# Nanobody substitutions at the Otu1 interface

The target is the putative ubiquitin thioesterase Otu1 of Schizosaccharomyces pombe.

Target sequence: MSSLRLRLKYENQSAVETVEANATVGSFLDLVAAKFSLPRNSIALKFGFPPQDIPLVNSDVPLSTLVSSGQQILVLKNAATSFSTNEPAKPPIPNAATKPTFPPQTEISNPPAVSHQSKNTSQDPPYVSTPIGDIALRVMPDDNSCLFRALSKPLGFSPYELREIVANQVLSNPDIYSTAILGKPSIEYASWIRKETSWGGYIELSILSSHFGVEICSVDVKTGRVDSYNPQPATGQRTYIVYSGIHYDLAALAAVLWDTDVDVVLFDASDVTITPYVQQLASLLKNMHYYTDTASFSIRCTICGTGLVGEKDATAHALATGHTQFGEY

Starting nanobody, numbered sequentially rather than by an antibody scheme: DVQLVESGGGLVQPGGSLRLSCAASGFTFSHYYVGWFRQAPGKEREFIGAISGGGSSTYYAVSEKGRFTISRDNSKNTLYLQMNSLRPEDTAVYYCAADFGTSYEWRSPTAYDYWGQGTLVTVSS

The two are predicted to dock like this:
């Protein structure tokens, strides 16, 4: 019996739910109402890009005729109270009536429920096979927002929104985030972290972990060290990021290696088996030299594959070729 | 409501140049990555390139080899694609798209939340 694996997003909460392929819109609505403790008659559901309404009036319709496995379902509370969703600076306020041109219906949608093949090709991400499936590296854009981009999926907010959360927490808690801790006054730090050119680090990880109640484990590729950012209070969920010296990526349990839409990126924090699996991925990445050594920067142009040493080589390469995308060698 | 509207497409001879524009409204344009894709007849939608919200980082598909330049003007809420040395293989519908951070594979169409309707570019002698 096939099933639909759907990502539910309500305000700053995300959850993955698996429903039977014969589930109806009505039965799904009941599940969503129970999951988020919402009055059933206050719920609006949207799907796709741009987000379109799921028609709720015909509750007997099979959900599978409207949505596909792996899609995100936006859960919204009745619009009569315009702030009912507690969506902190959410960028997508879609008008589904104006974007029928979206569906790239000719698009490349990976088949759901595709049988896994354990082939490591040059197009596959780095991964390790484990008893629970493939733990894969999901590579972030190589820019100064990589920490925030890596956490966007598990925390459910864009890099911009995550920077704003950090800035607001710093400003709201000046006794905790003093000049001694930050290295500059809290007002200046908040302004600085809002800039897309500012790199995030341990302060940002600590703030985001506590704000969302999610343990964040950073696994260092070069050393194998795990740095855990433990929230108080905790939701009991954990996510894993992979640190390669100047870059952050995300570790995911990939049900389908080439389909990131069905990744599991939040784990039960009490599950002691996941950390060793991510450390196995880090060990694989170390053997591939997927890290930056401070004595010698090993980077490559991701456009042409040219190996480079350090920022000066990358700058010279960009000037000579126009290629501005670089990754670890 | 979020809108992305491409313009500037048309017929151009091989070796020519064309500049596409994408007008954005309904969201804070400068906060998000935006990018260009194209779809030739019978082919899959293909990544061309992307640019960060403030414009400090740009990314290009390997196949473009420096012929295309992405830029943005946040004061006009507009994304641009400058295409030079055009070839018949560049004939396609060109789309702009906005990435609100709902996915982390930014070179894939599935990473983009909103799309324009497309503008046709035909490169023919």

All structures and effects on binding described here are computed predictions, not laboratory measurements.

## CDR1 and CDR2

What happens when the binder takes Tyr33 to Asp, Ala50 to Leu and Ser57 to Tyr?

The combination is expected to help, and this mutant becomes the template for further substitutions. In a different pose, position 33 trades a hydrogen bond to the target's Asp143 for a salt bridge to its Arg149. Ser57 only grazes target Asp143, whereas the larger Tyr57 lies against the target's Asp143, Glu196 and Thr197 and hydrogen-bonds to its Asn144. Position 50 has no lasting contact either way. The credit cannot be divided.

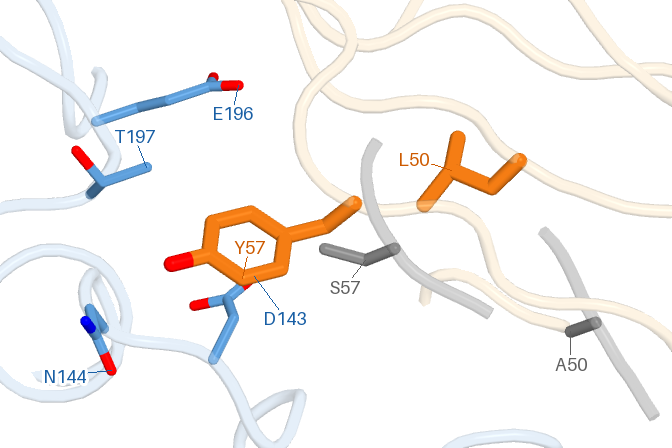
Ser57 to Tyr and Ala50 to Leu, old side chains gray and new ones orange, with target Asp143, Asn144, Glu196 and Thr197 in blue. Throughout, dashed lines are the polar contacts of just the one model drawn; some don't hold up in repeat predictions, and the text doesn't count them.

How does Leu50 to Glu fare alone?

This mutant is less likely to bind, by the model. Neither side chain steadily touches the target, but the pose shifts and binder Tyr59 loses its packing against target Pro141 and Asp143, despite gains elsewhere. A charge here may disturb how CDR2 sits.

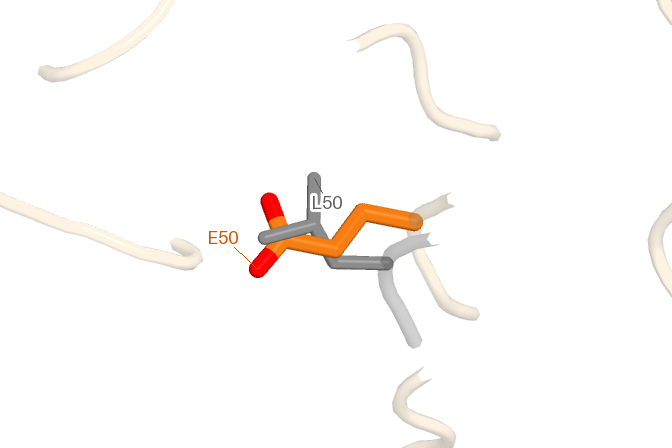
Leu50 to Glu, with no target residue near enough to draw.

## CDR3 and the framework

What follows from Leu50 to Ala, Asp99 to Gln and Trp106 to Tyr?

Together they are expected to hurt slightly, so the template stays. In CDR3, Trp106 covers target Met140 and Pro141, while the smaller tyrosine keeps only the proline. Positions 50 and 99 have no stable target partner before or after.

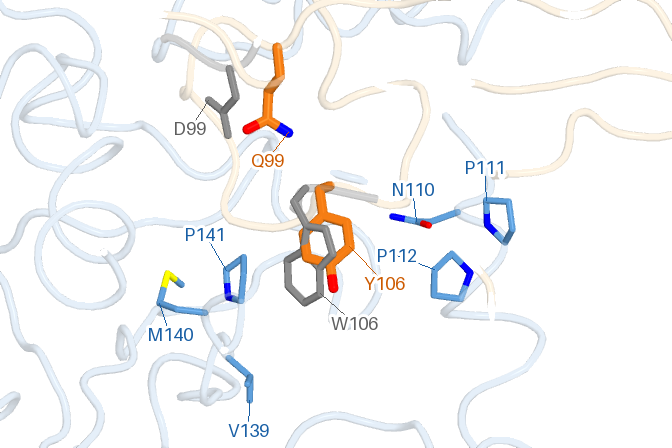
Trp106 to Tyr and Asp99 to Gln, with target residues including Met140 and Pro141.

What about Leu50 to Ala with Ala111 to Glu?

Predicted binding is about the same, and the template is retained. Unlike alanine, Glu111 reaches the target, hydrogen-bonding to its Thr260 but also approaching its negatively charged Asp261. Attraction and repulsion may cancel.

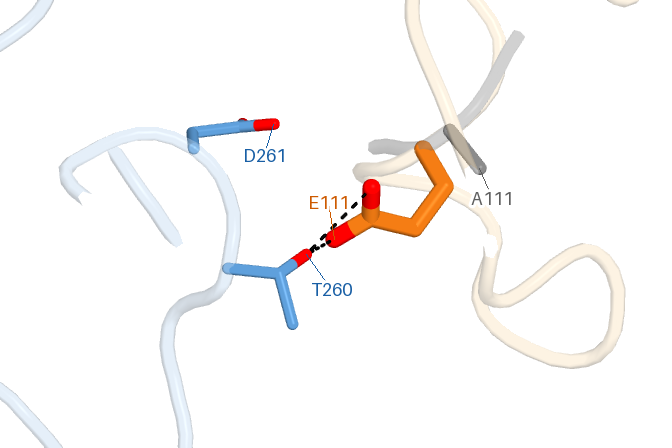
Ala111 to Glu beside target Thr260 and Asp261, with the old binder overlaid on the new pose.

How does Leu50 to Ala perform with the framework substitutions Val62 to Asp and Glu64 to Val?

The model finds binding about equally likely, and nothing is carried forward. None of these positions holds a target contact in either design.

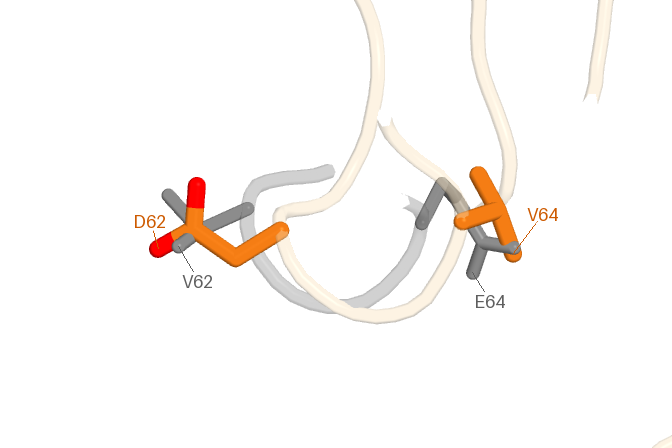
Val62 to Asp and Glu64 to Val, with the old binder overlaid on the new pose and no target residue within drawing range.

What does Leu50 to Ala do alongside Trp106 to Tyr and Arg107 to Thr?

This set is expected to help slightly and gives the new template. Tyr106 keeps target Pro141 and exchanges target Met140 for Ser118, while position 107 only brushes the target before and after. Elsewhere, binder Thr58 gains a backbone hydrogen bond with target Val114, and binder Glu105 bonds to target Thr260. The same Ala50 and Tyr106 appear in the slightly unfavorable Gln99 mutant, so the accompanying substitution seems to tip the balance.

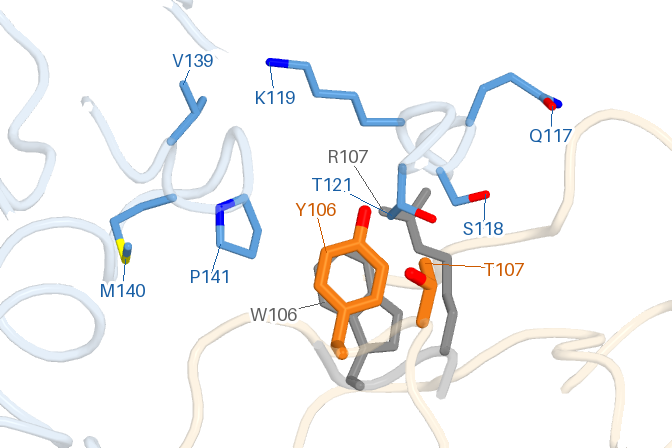
Trp106 to Tyr and Arg107 to Thr, with target residues including Ser118, Thr121, Met140 and Pro141.

## Across the three loops

What is the effect of His31 to Val in CDR1 with Gly54 to Arg in CDR2?

The pair is expected to hurt and is dropped. Val31 still touches target Tyr160 but cannot supply histidine's hydrogen bond. Arg54 keeps the backbone bond to target Glu196 and leans against that residue, while binder Tyr57 loses contact with it. Binder Thr58 also loses its backbone bond, though other contacts appear. Either substitution could be responsible.

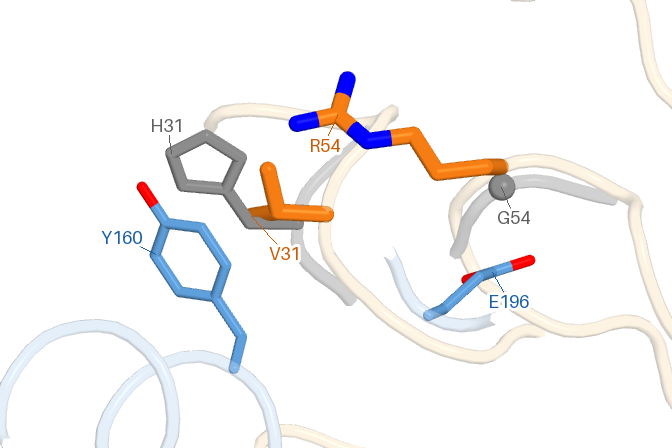
Gly54 to Arg and His31 to Val, with target Tyr160 and Glu196.

How does the binder respond to Thr102 to Ile, Thr107 to Arg and Thr110 to Arg in CDR3?

It is more likely to bind, by the model, and all three enter the template. Thr110's hydrogen bond to target Asp261 gives way to salt bridges from Arg110 to the target's Asp259 and Asp261. Position 102 touches target Gly156 either way, and the restored Arg107 has no lasting contact. Matching the acidic loop with a positive charge is a plausible cause, though it is not tested alone.

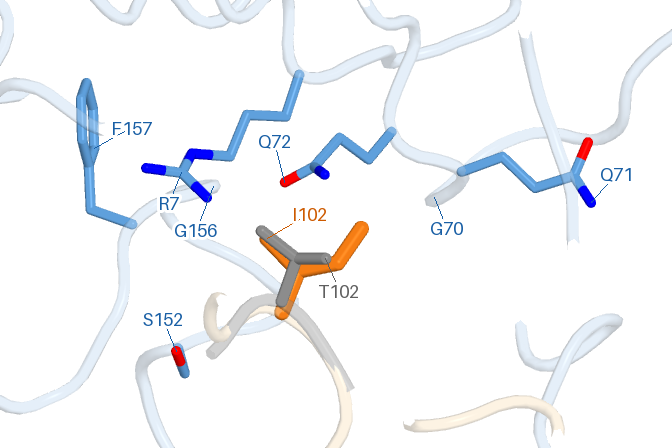
Thr102 to Ile, with target residues including Ser152, Gly156 and Phe157 and the old binder overlaid on the new pose.

What comes of Gly54 to Glu with Ile102 to Thr?

Little change in binding is predicted, and the template stands. Glu54 preserves the backbone bond to target Glu196 and adds contact with it, perhaps offsetting their like charges. Thr102 only skims the target around its Gly156, where isoleucine rests more firmly.

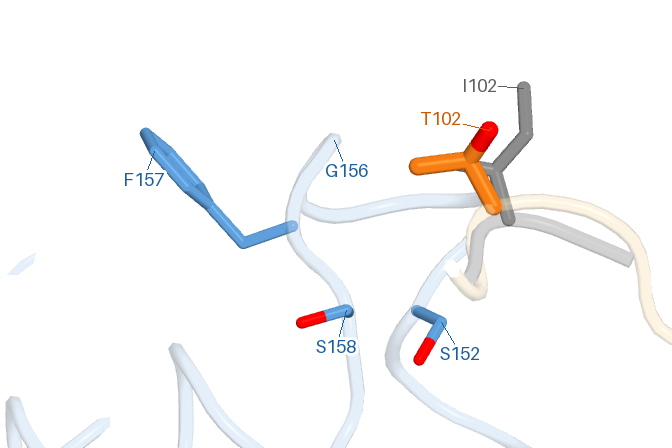
Ile102 to Thr near target Ser152, Gly156, Phe157 and Ser158, with the old binder overlaid on the new pose.

## The middle of CDR3

What does Tyr104 to Asp do by itself?

It is expected to hurt greatly and is rejected. Tyr104 nestles among the target's Arg138, Met140, Lys153, Leu250 and Thr260 and hydrogen-bonds to its Asp263. With aspartate, the model cannot place the binder reliably. A short, charged side chain probably leaves this pocket unfilled and repels target Asp263.

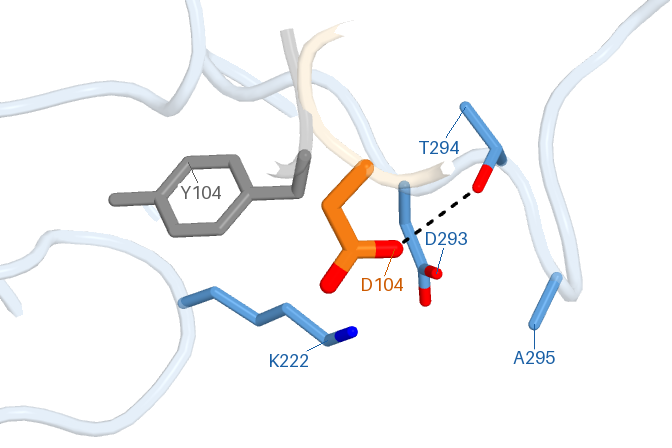
Tyr104 to Asp, with the old binder overlaid on the new pose and target Lys222, Asp293, Thr294 and Ala295 drawn.

How do Ala50 to Thr, Ile102 to Thr and Tyr106 to Phe fare together?

By the model, binding becomes less likely, so the template is unchanged. Position 102 moves from target Gly156 to target Asn12, Phe106 keeps tyrosine's contact with target Pro141, and position 50 still lacks a target partner.

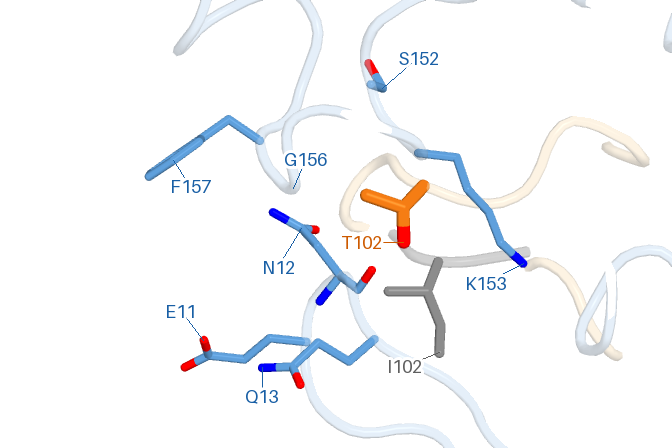
Ile102 to Thr, with target residues including Asn12 and Gly156.

And Ile102 to Thr with Tyr106 to Phe, leaving Ala50 alone?

This mutant is expected to hurt slightly and is not kept. The two positions still meet target Gly156 and Pro141, respectively, so the contacts hardly explain the loss. The previous mutant differs only by Thr50, which suggests that threonine there adds a cost, as glutamate does.

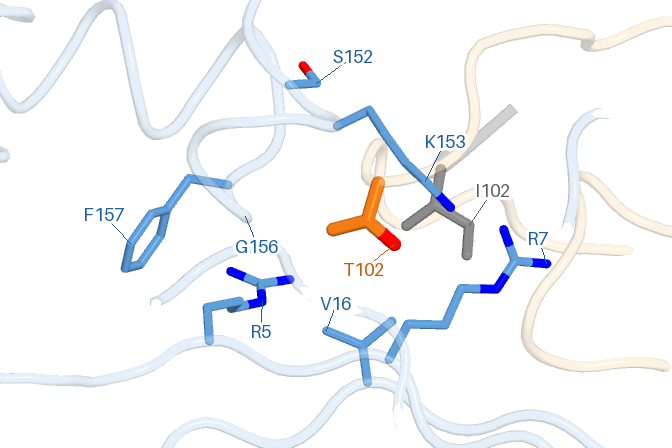
Ile102 to Thr, with target residues including Ser152, Lys153, Gly156 and Phe157.

## CDR2, CDR3 and their supporting positions

What results from Gly53 to Tyr, Val62 to Asp and Ala98 to Lys?

The model rates this mutant more likely to bind, making it the template. Tyr53 gives up glycine's backbone bond to target Glu196, but lies against the target's Tyr160 and Glu196 and hydrogen-bonds to its Arg163. Target Ser152 gains contact with binder Ile102 and loses a bond to binder Gly101. Asp62 and Lys98 make no steady contact, so the new ring is the likeliest contributor, although indirect effects remain possible.

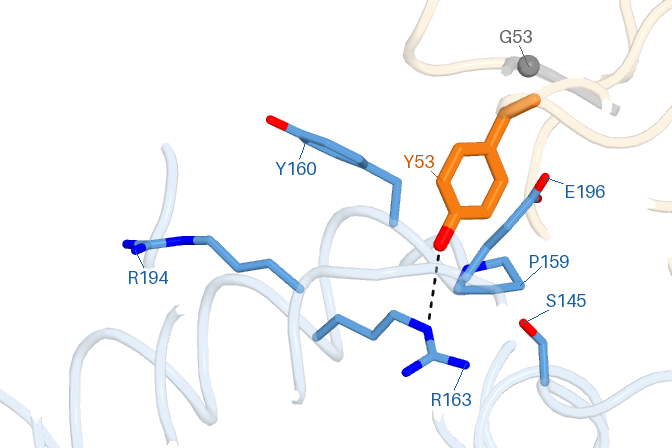
Gly53 to Tyr, with target residues including Tyr160, Arg163 and Glu196.

What happens with Asp62 to Val, Ile102 to Thr and Tyr106 to Phe?

These are expected to make little difference, and the template remains. Thr102 meets the target's Ser152, Gly156 and Phe157 as isoleucine does, Phe106 stays against target Pro141, and position 62 remains out of contact.

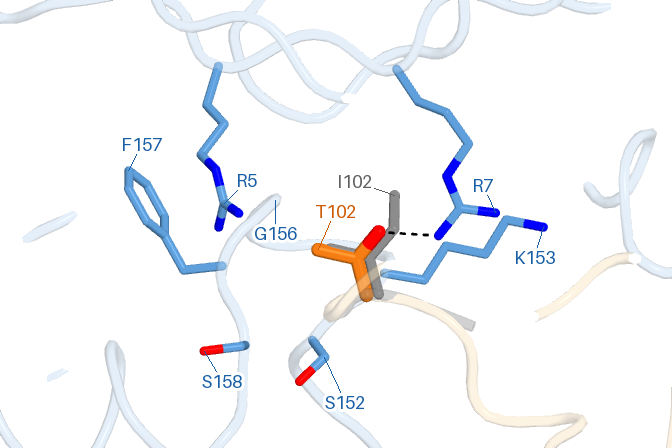
Ile102 to Thr, with target residues including Ser152, Gly156 and Phe157.

What about Gly55 to Lys with Tyr104 to Leu?

The pair is expected to hurt and is discarded. Lys55 retains the backbone bond to target Glu196. Leu104 touches the same pocket residues as tyrosine but cannot hydrogen-bond to target Asp263. As the pose shifts, contacts form outside the binder's loops, but its Arg110 loses the salt bridge to target Asp261 and its Tyr57 leaves target Thr197. The missing hydroxyl may matter, though Lys55 could share the blame.

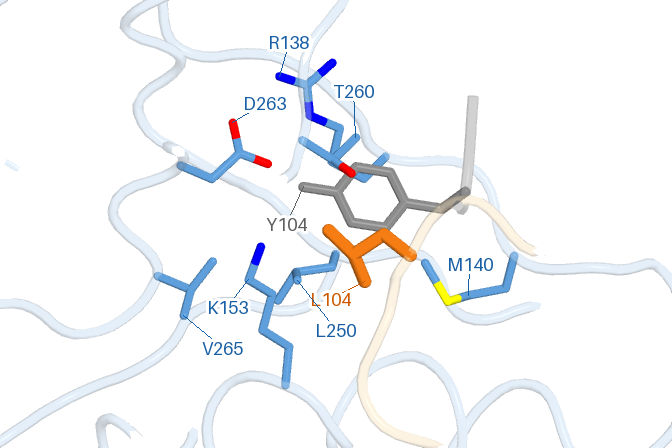
Tyr104 to Leu among target Arg138, Met140, Lys153, Leu250, Thr260, Asp263 and Val265.

## The whole interface

The best design is the template that introduces Tyr53. It differs from the start by Asp33, Tyr53, Tyr57, Asp62, Lys98, Ile102, Tyr106 and Arg110. By the model, it is far more likely to bind than the starting nanobody, and its interface is predicted with confidence.

Final sequence: DVQLVESGGGLVQPGGSLRLSCAASGFTFSHYDVGWFRQAPGKEREFIGAISYGGSYTYYADSEKGRFTISRDNSKNTLYLQMNSLRPEDTAVYYCAKDFGISYEYRSPRAYDYWGQGTLVTVSS

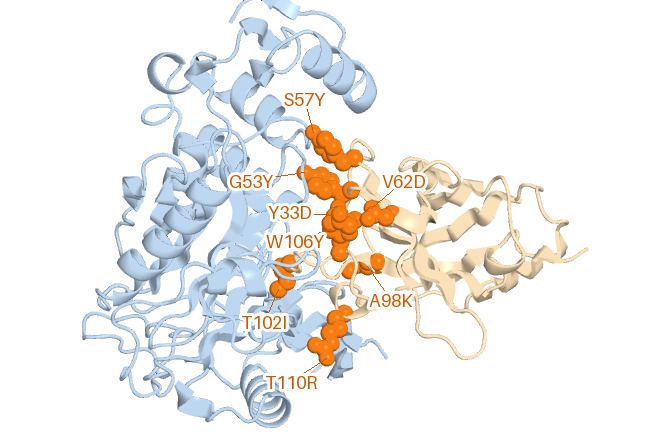
The final complex, with the target pale blue, the binder pale orange and side chains that differ from the start as orange spheres.

In CDR3, the predictions favor tyrosine at 104, filling the pocket around target Met140 and Leu250 while bonding to target Asp263. They also favor designs with a positive side chain at 110, facing target Asp259 and Asp261. Position 106 accommodates different aromatic rings against target Pro141, and isoleucine at 102 appears to have at most a small edge over threonine.

In the other loops, the favored designs pair Asp33 with target Arg149 and His31 with target Tyr160. Tyrosines at 53 and 57 supply both broad contact and hydrogen bonds, while Ser52 and the backbone of residues 54 to 56 hold target Glu196. The gains all come from combined substitutions, so individual contributions are inferred.

The predictions argue most strongly against aspartate at binder position 104, and also against glutamate or threonine at 50, where nonpolar alanine and leucine both serve. Mutants that remove the side-chain hydrogen bond at 31 or 104 while placing a long, positive residue at 54 or 55 are disfavored too.